# Substitutions in a nanobody directed at a bacterial sliding clamp protein

Target, a bacterial DNA polymerase III beta sliding clamp central domain-containing protein: MYEIKKAESGEKDFGKALFVCKAILADSIRPFTRVVHVEHIKSGSRLVCTDGHRLHVAEIALKIESGDYEPVVTKGSIILRGPVDGAAFPNWKRIVPQTATEKGIVSLGGSDLGKNEHTCEKMSLAFFSIMGKTGEPVNLRFLDDLPKQDLKVFVQEKRHRALLFRPAGEDEGIYAVIMPIAA

Starting binder, a 123-residue nanobody: QVQLVESGGGLVQAGGSLRLSCAASGRTSGVSAMGWFRQAPGKERESVAAIALKSSITHYADSVKGRFTISRDNSKNTVYLQMNSLKPEDTAVYYCAAFEFDPSRGRITYIYWGQGTQVTVSS

Predicted structure:
């Protein structure tokens, strides 16, 4: 069992882990959608979640033994229980586009996130911007789960037209892949 | 259901101006934003400009910033695209779009499209 504390996680481990956990589909019958997949790396750990439609990845400083973990998200911490067996987590690296064309920057964030009367409008304009830059419609809930900052958007050139989102500024070891809405 | 009626397209010389209008009717209460896309022959459809209907926040494609202005009529579900300093590269069919958003589902439920209006900029 590992704990990622908001108060003790370096500058960003808690925020990164929280971003990854937003891709969990907790009430699914598919066990891989309910776990955090952890890979040990030299710099700490890589956390991965997917619900089969989007994929969230982050690298954190805390060293965690590789495996699949059942997360408990609280206000002040994220608890990883396990490792557990039988999640059958997919080969997620195959989902990440190896060749993708940068289409520009989308601004999702700011201190204005607490102004709910305009949340629908902000997400509609983000959708407009992404659809205009990429030609691909995306689920607005998946957009709402992205980091609230400037993000580079990439489009997979061939196969499924997957969208890759990365920070536009400092590389924080985070990214997301979103499958577009089928027409 | 939302119906979009576009007007204002036509032929204009480079450096000229046009104003496009798009009137939305029907069940417009769920429409959170409206905007314009364009498609030139042999090219992909691209975004031009959009406006949020409550807050009036706008978004512009880089290629039209400073030349095009999107606005709306508060008393009608009508948006306008003022196109100034037109270039031959602006020649395209311009489509109005309306984005229906369902906050309970957290997603766009439908995109309504106009029929398109031709804009031709001659050199």

The site centred on a helical stretch of the target, running from a polar end around His118 and Glu121 to a hydrophobic patch of Phe127, Phe128 and Met131, with Leu140 nearby. In the starting design, CDR2 hydrogen-bonded to target Glu121 and CDR1 to target Ser124, while CDR3 and framework residues covered the patch.

Residues are numbered sequentially along each chain, without an antibody numbering scheme. All structures and binding effects here were computed and would need to be confirmed by experiment.

## 1. I57M and S104Y

With I57M and S104Y, predicted binding stayed put, and the starting design was kept. In CDR2, Ile57 had touched target Leu125, and the longer methionine also reached target His118, Glu121 and Lys122. Tyr104 in CDR3 found no stable partner. Neither the wider contact nor a new salt bridge from framework Glu44 to target Arg161 brought a net benefit.

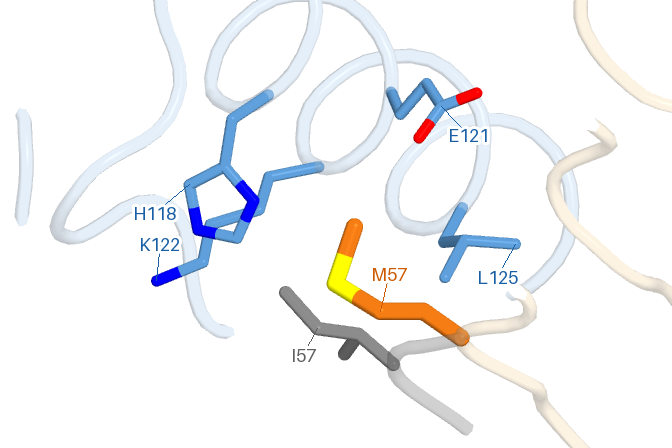
Close-up of I57M, with the old side chain in gray, the new one in orange, and target His118, Glu121, Lys122 and Leu125 in blue. These views use one predicted model apiece and draw its polar contacts as dashes; the text goes by what most predictions agree on, which may be fewer bonds.

## 2. S32Q

Against the starting design, the S32Q variant tied on predicted affinity and was set aside. Serine and glutamine at this CDR1 position both hydrogen-bonded to target Ser124, so the longer side chain only reproduced an existing interaction.

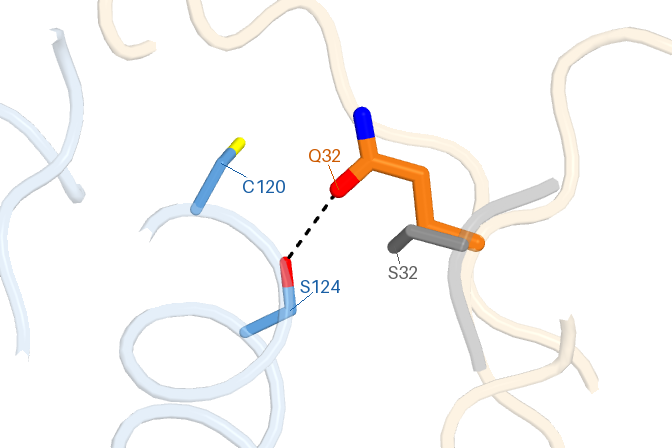
S32Q beside target Cys120 and Ser124.

## 3. L53T and R105S

The variant carrying L53T and R105S was judged equivalent in modelled binding and was not retained. The backbone of CDR2 Leu53 had hydrogen-bonded to target Glu121, which Thr53 only grazed. CDR3 position 105 stayed at the fringe of target Arg141 with either side chain.

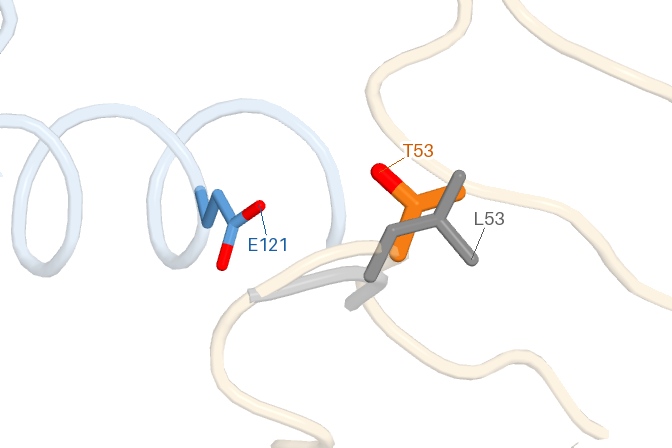
L53T beside target Glu121.

## 4. K54R and R107F

With K54R and R107F, the interface was predicted to bind better, and both were carried forward. Arg54 in CDR2 kept the lysine's contacts with target Glu121 and added a salt bridge to target Glu117, matching a positive guanidinium group to an acidic surface.

In CDR3, Phe107 made only marginal contact, like the arginine before it. Nearby, binder Thr109 settled against target Phe127 as binder Ile108 left target Phe127 and Leu140. Either substitution could have produced the gain.

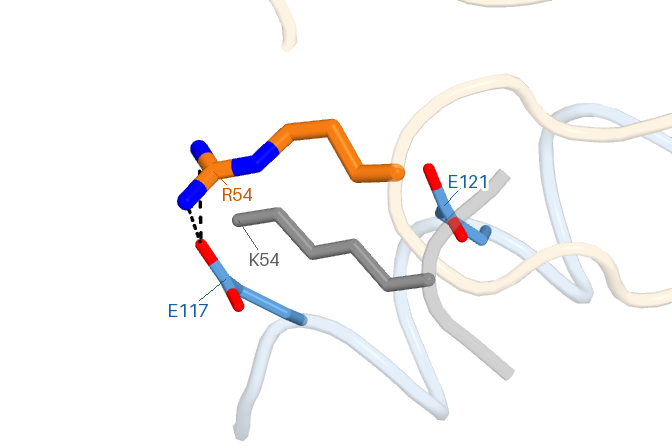
K54R with target Glu117 and Glu121.

## 5. F99L and T109Q

On adding F99L and T109Q, predicted binding rose sharply, and both CDR3 substitutions were kept. Leu99 preserved the phenylalanine's packing against target Phe127 and Phe128 and also met target Ser124. Whereas Thr109 had rested on target Phe127, Gln109 lay along target Asn139 and Leu140 and hydrogen-bonded to the backbone of target Val138 and Leu140.

Glutamine's reach and amide group suit an exposed loop backbone and may have anchored CDR3, although the two substitutions were not separated. Around target Phe128, binder Ala33 gained contact while binder Ser47 and His59 lost it.

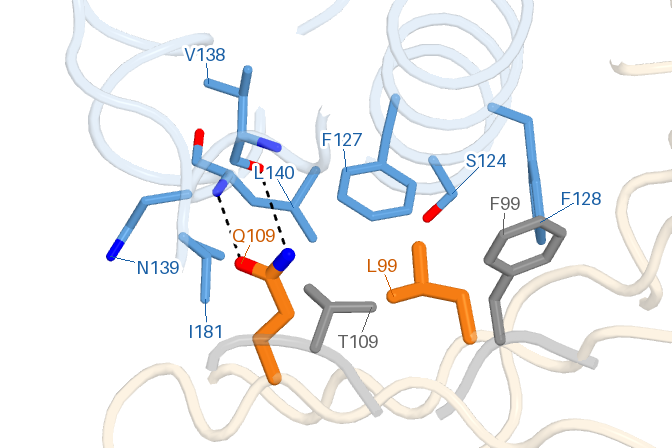
F99L and T109Q among target Ser124, Phe127, Phe128, Val138, Asn139 and Leu140.

## 6. I57E and I111V

Against the best design so far, I57E with I111V tied on computed affinity, and neither was adopted. Binder Ile57 had by now come to lie against target His118, Lys122 and Leu125. Glutamate gave up the histidine contact and formed a salt bridge with the lysine. In CDR3, Val111 touched target Phe127 as isoleucine had.

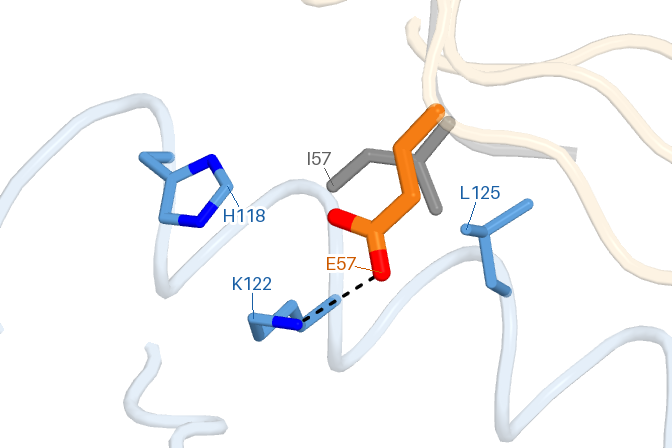
I57E with target His118, Lys122 and Leu125.

## 7. I57E

Tested alone, I57E was judged equivalent in predicted binding and was again left out. The salt bridge to target Lys122 reappeared, and contact with target Leu125 remained. The charge pair may merely have repaid the lost packing and the cost of desolvating a carboxylate.

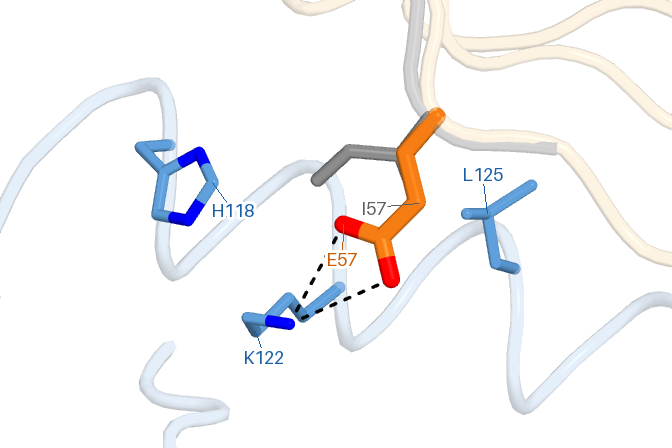
I57E as a single substitution, near target His118, Lys122 and Leu125.

## 8. S32N and S55A

With S32N and S55A, the modelled interface bound worse, and the pair was rejected. Asn32 in CDR1 lost the serine's hydrogen bond to target Ser124. Ala55 in CDR2 kept its backbone bond to target Glu121 but had no hydroxyl to make the side-chain bond. Either loss, or both, could explain the decline.

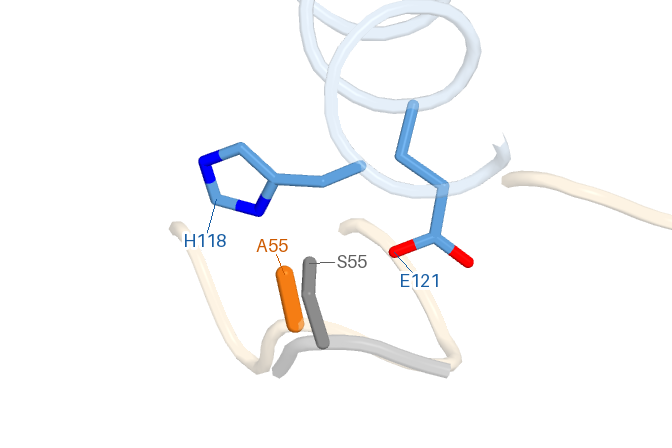
S55A beside target His118 and Glu121.

## 9. S55Y

S55Y left predicted binding where it was and was not kept. Binder Tyr55 also gave up the side-chain bond to target Glu121, but it retained the backbone bond and laid its ring against target His118 and Glu121. Binder Arg54 lost its salt bridge to target Glu117. New packing, here and elsewhere, may have offset the polar losses.

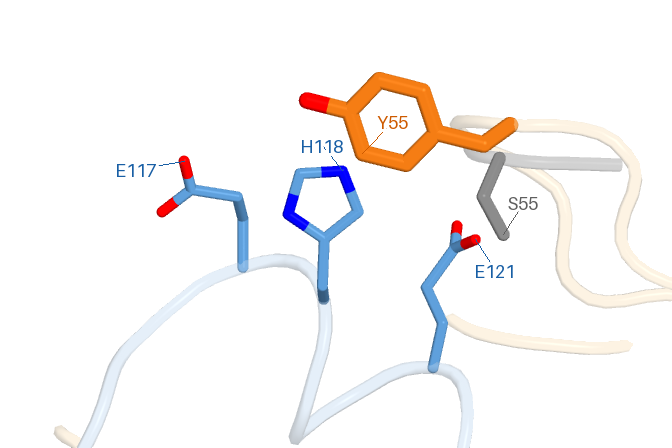
S55Y with target Glu117, His118 and Glu121.

## 10. I51A and I57L

The I51A and I57L variant matched the best design so far on expected affinity and did not replace it. CDR2 position 51 only brushed target Leu125 before and after. Binder Leu57 traded contact with target Leu125 for target Glu121, apparently an even exchange.

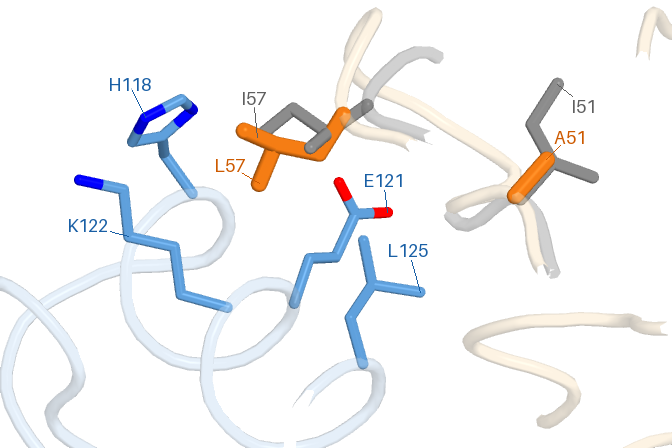
I57L and I51A near target His118, Glu121, Lys122 and Leu125.

## 11. L53S and P103K

The variant with L53S and P103K was judged better in computed binding and became the best design so far. Ser53 in CDR2 restored a backbone hydrogen bond to target Glu121 that Leu53 had lost along the way. In CDR3, Pro103 had lacked a stable partner, whereas lysine reached target Asp144 and formed a salt bridge.

The backbone of binder Gly106 also gained a hydrogen bond to target Arg141, perhaps because removing proline freed the loop. The gain could not be assigned to one substitution.

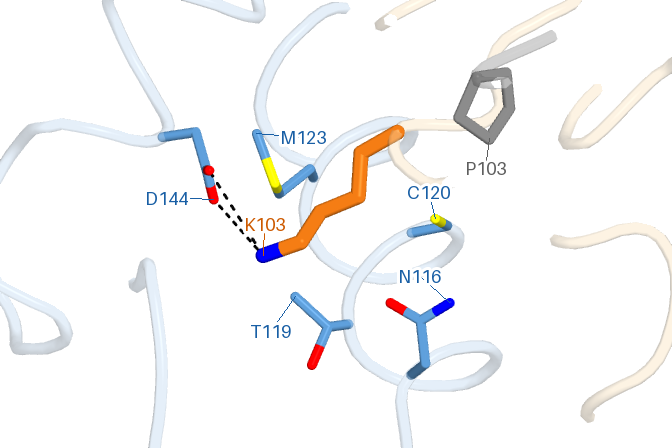
P103K with target Asn116, Thr119, Cys120, Met123 and Asp144.

## 12. M34L and A97F

With M34L and A97F, the interface was predicted to bind no differently, and both were dropped. At the base of CDR3, Ala97 had touched target Phe128, and phenylalanine extended this to target Phe127 and Met131. However, binder Ala33 and Leu99 lost contact with target Phe128, suggesting that the ring displaced existing packing. CDR1 position 34 went from marginal contact to none that persisted.

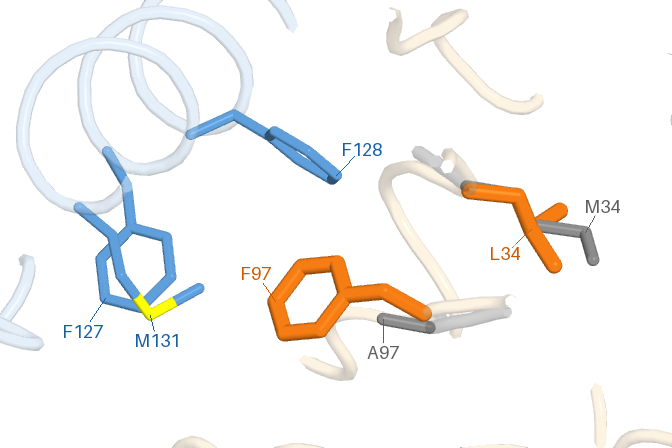
A97F and M34L with target Phe127, Phe128 and Met131.

## 13. S55N and F107M

After S55N and F107M, predicted binding went down, so neither was retained. Binder Asn55 still touched target Glu121 but made neither of the serine's hydrogen bonds, and binder Ser53 and Arg54 lost their backbone bonds to the same glutamate. In CDR3, Phe107 had come to rest on target Leu140, Arg141 and Asp144, and methionine lost the leucine contact. Disruption of the CDR2 network was a plausible cause, though F107M may have contributed.

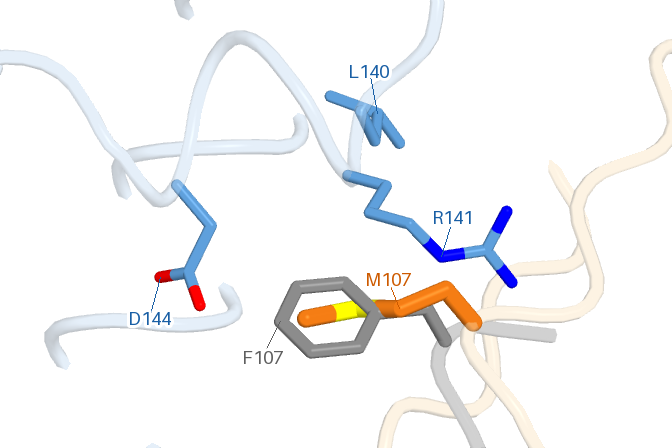
F107M beside target Leu140, Arg141 and Asp144.

## 14. S56G

Against the best design so far, S56G tied on modelled affinity and was set aside. Neither serine nor glycine at this CDR2 position engaged the target steadily. A salt bridge between binder Glu44 and target Arg161 disappeared without evident cost.

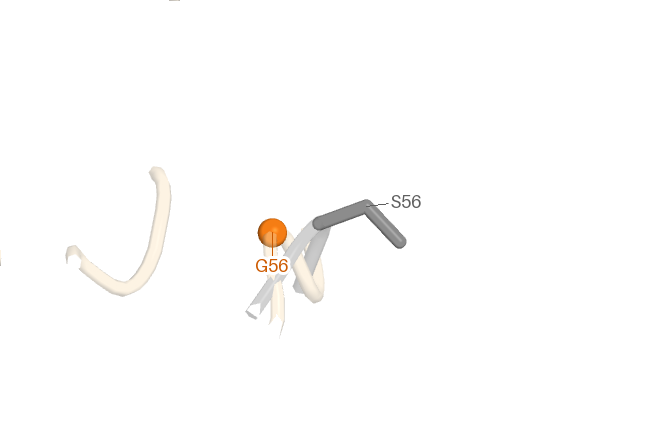
S56G, with no target residue close enough to be drawn.

## 15. F101V

The F101V variant was judged better in predicted binding and was carried forward. Valine at this CDR3 position kept the hydrophobic contacts with target Cys120 and Leu140 and gave up target Met123. Binder Phe107 shifted from target Leu140 to target Leu113 and Gly114, and binder Ile57 regained target His118.

The smaller side chain may have let CDR3 settle more favorably. The gain came even though binder Lys103 lost its salt bridge to target Asp144.

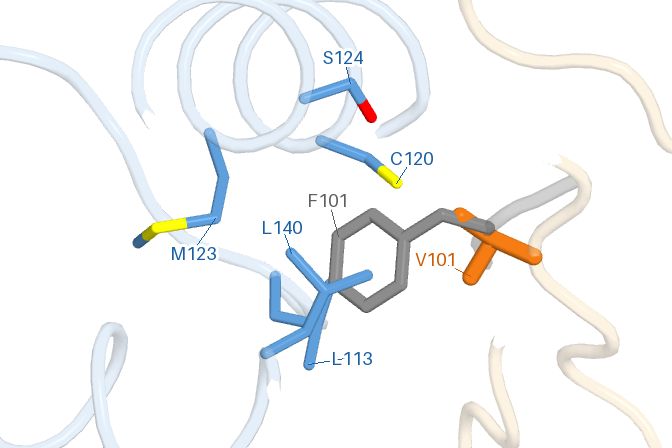
F101V among target Leu113, Cys120, Met123, Ser124 and Leu140.

## 16. R54K and I57Q

With R54K and I57Q, the computed interface bound about as well, and the pair was not adopted. Binder Lys54 kept the backbone bond to target Glu121 but made no salt bridge to target Glu117, while binder Gln57 lost contact with target Leu125. As in step 9, that salt bridge appeared dispensable.

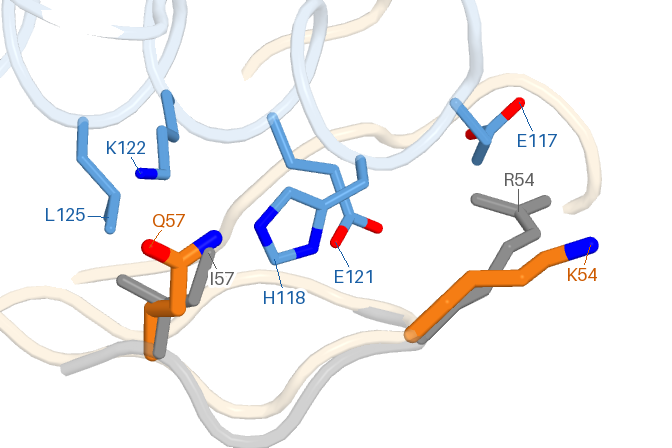
I57Q and R54K with target Glu117, His118, Glu121, Lys122 and Leu125.

## 17. T58L and V101W

T58L with V101W lowered predicted binding, and both were rejected. CDR2 position 58 remained at the edge of target Leu125. Binder Trp101 added target Met123 and Asp144 to the valine's contacts, and binder Lys103 recovered its salt bridge. However, binder Phe107 left target Leu113 and Gly114, and binder Ile57 left target His118. This near reversal of step 15 suggested that bulk at position 101 hindered the fit, although an effect of T58L was not excluded.

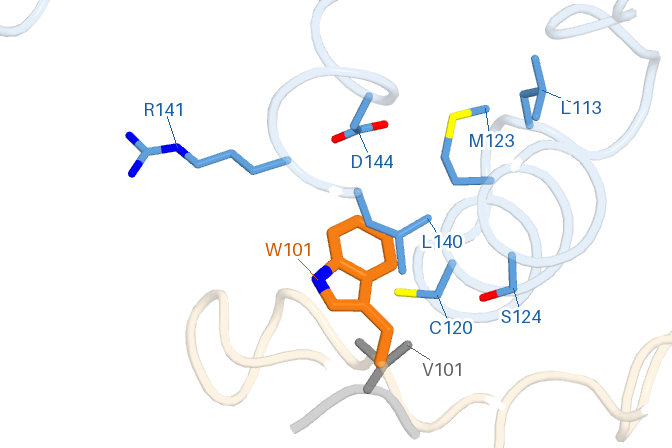
V101W among target Leu113, Cys120, Met123, Leu140 and Asp144.

## The final design and what the target favored

The best design overall carried L53S, K54R, F99L, F101V, P103K, R107F and T109Q. It was predicted to bind far better than the starting nanobody, and its interface was modelled with confidence.

Final sequence: QVQLVESGGGLVQAGGSLRLSCAASGRTSGVSAMGWFRQAPGKERESVAAIASRSSITHYADSVKGRFTISRDNSKNTVYLQMNSLKPEDTAVYYCAALEVDKSRGFIQYIYWGQGTQVTVSS

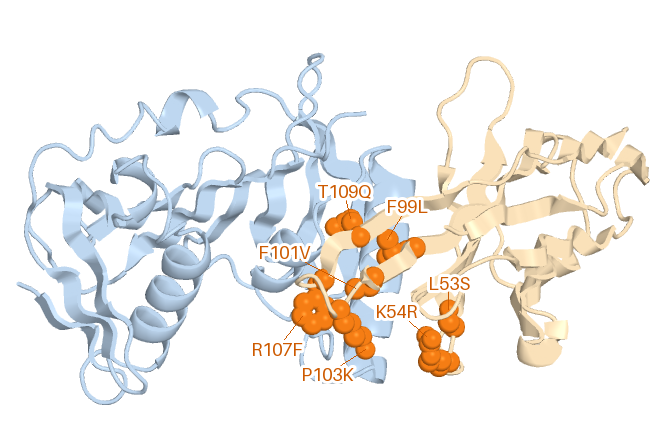
The final complex, with the target in pale blue, the binder in pale orange, and side chains that differ from the start as orange spheres.

At the polar end of the site, the predictions favored hydrogen bonds from the backbone of binder positions 53 to 55 to target Glu121, and from binder position 32 to target Ser124. Serine suited positions 32, 53 and 55, with glutamine tolerated at 32 and tyrosine at 55. Arginine or lysine served at 54, and position 57 accepted varied side chains without improvement.

Over target Phe127, Phe128 and Met131, the favored surface was hydrophobic, formed by binder Ala33, Phe37, Ala50, Ala97, Leu99, Ile111 and Trp113. The largest predicted gain paired Leu99 with Gln109, whose amide reached the backbone of target Val138 and Leu140. A compact hydrophobic residue at binder position 101 gave the only gain traced to a single substitution, accompanied by binder Phe107 moving onto target Leu113 and Gly114.

The predictions argued against large aromatic residues at binder position 101 and against changes that stripped several hydrogen bonds from target Glu121 and Ser124. Extra contacts and peripheral salt bridges were unreliable guides. Overall, the models favored an intact CDR2 hydrogen-bond network, moderately sized aliphatic side chains at 99 and 101, and a polar side chain at 109 long enough to reach the target backbone.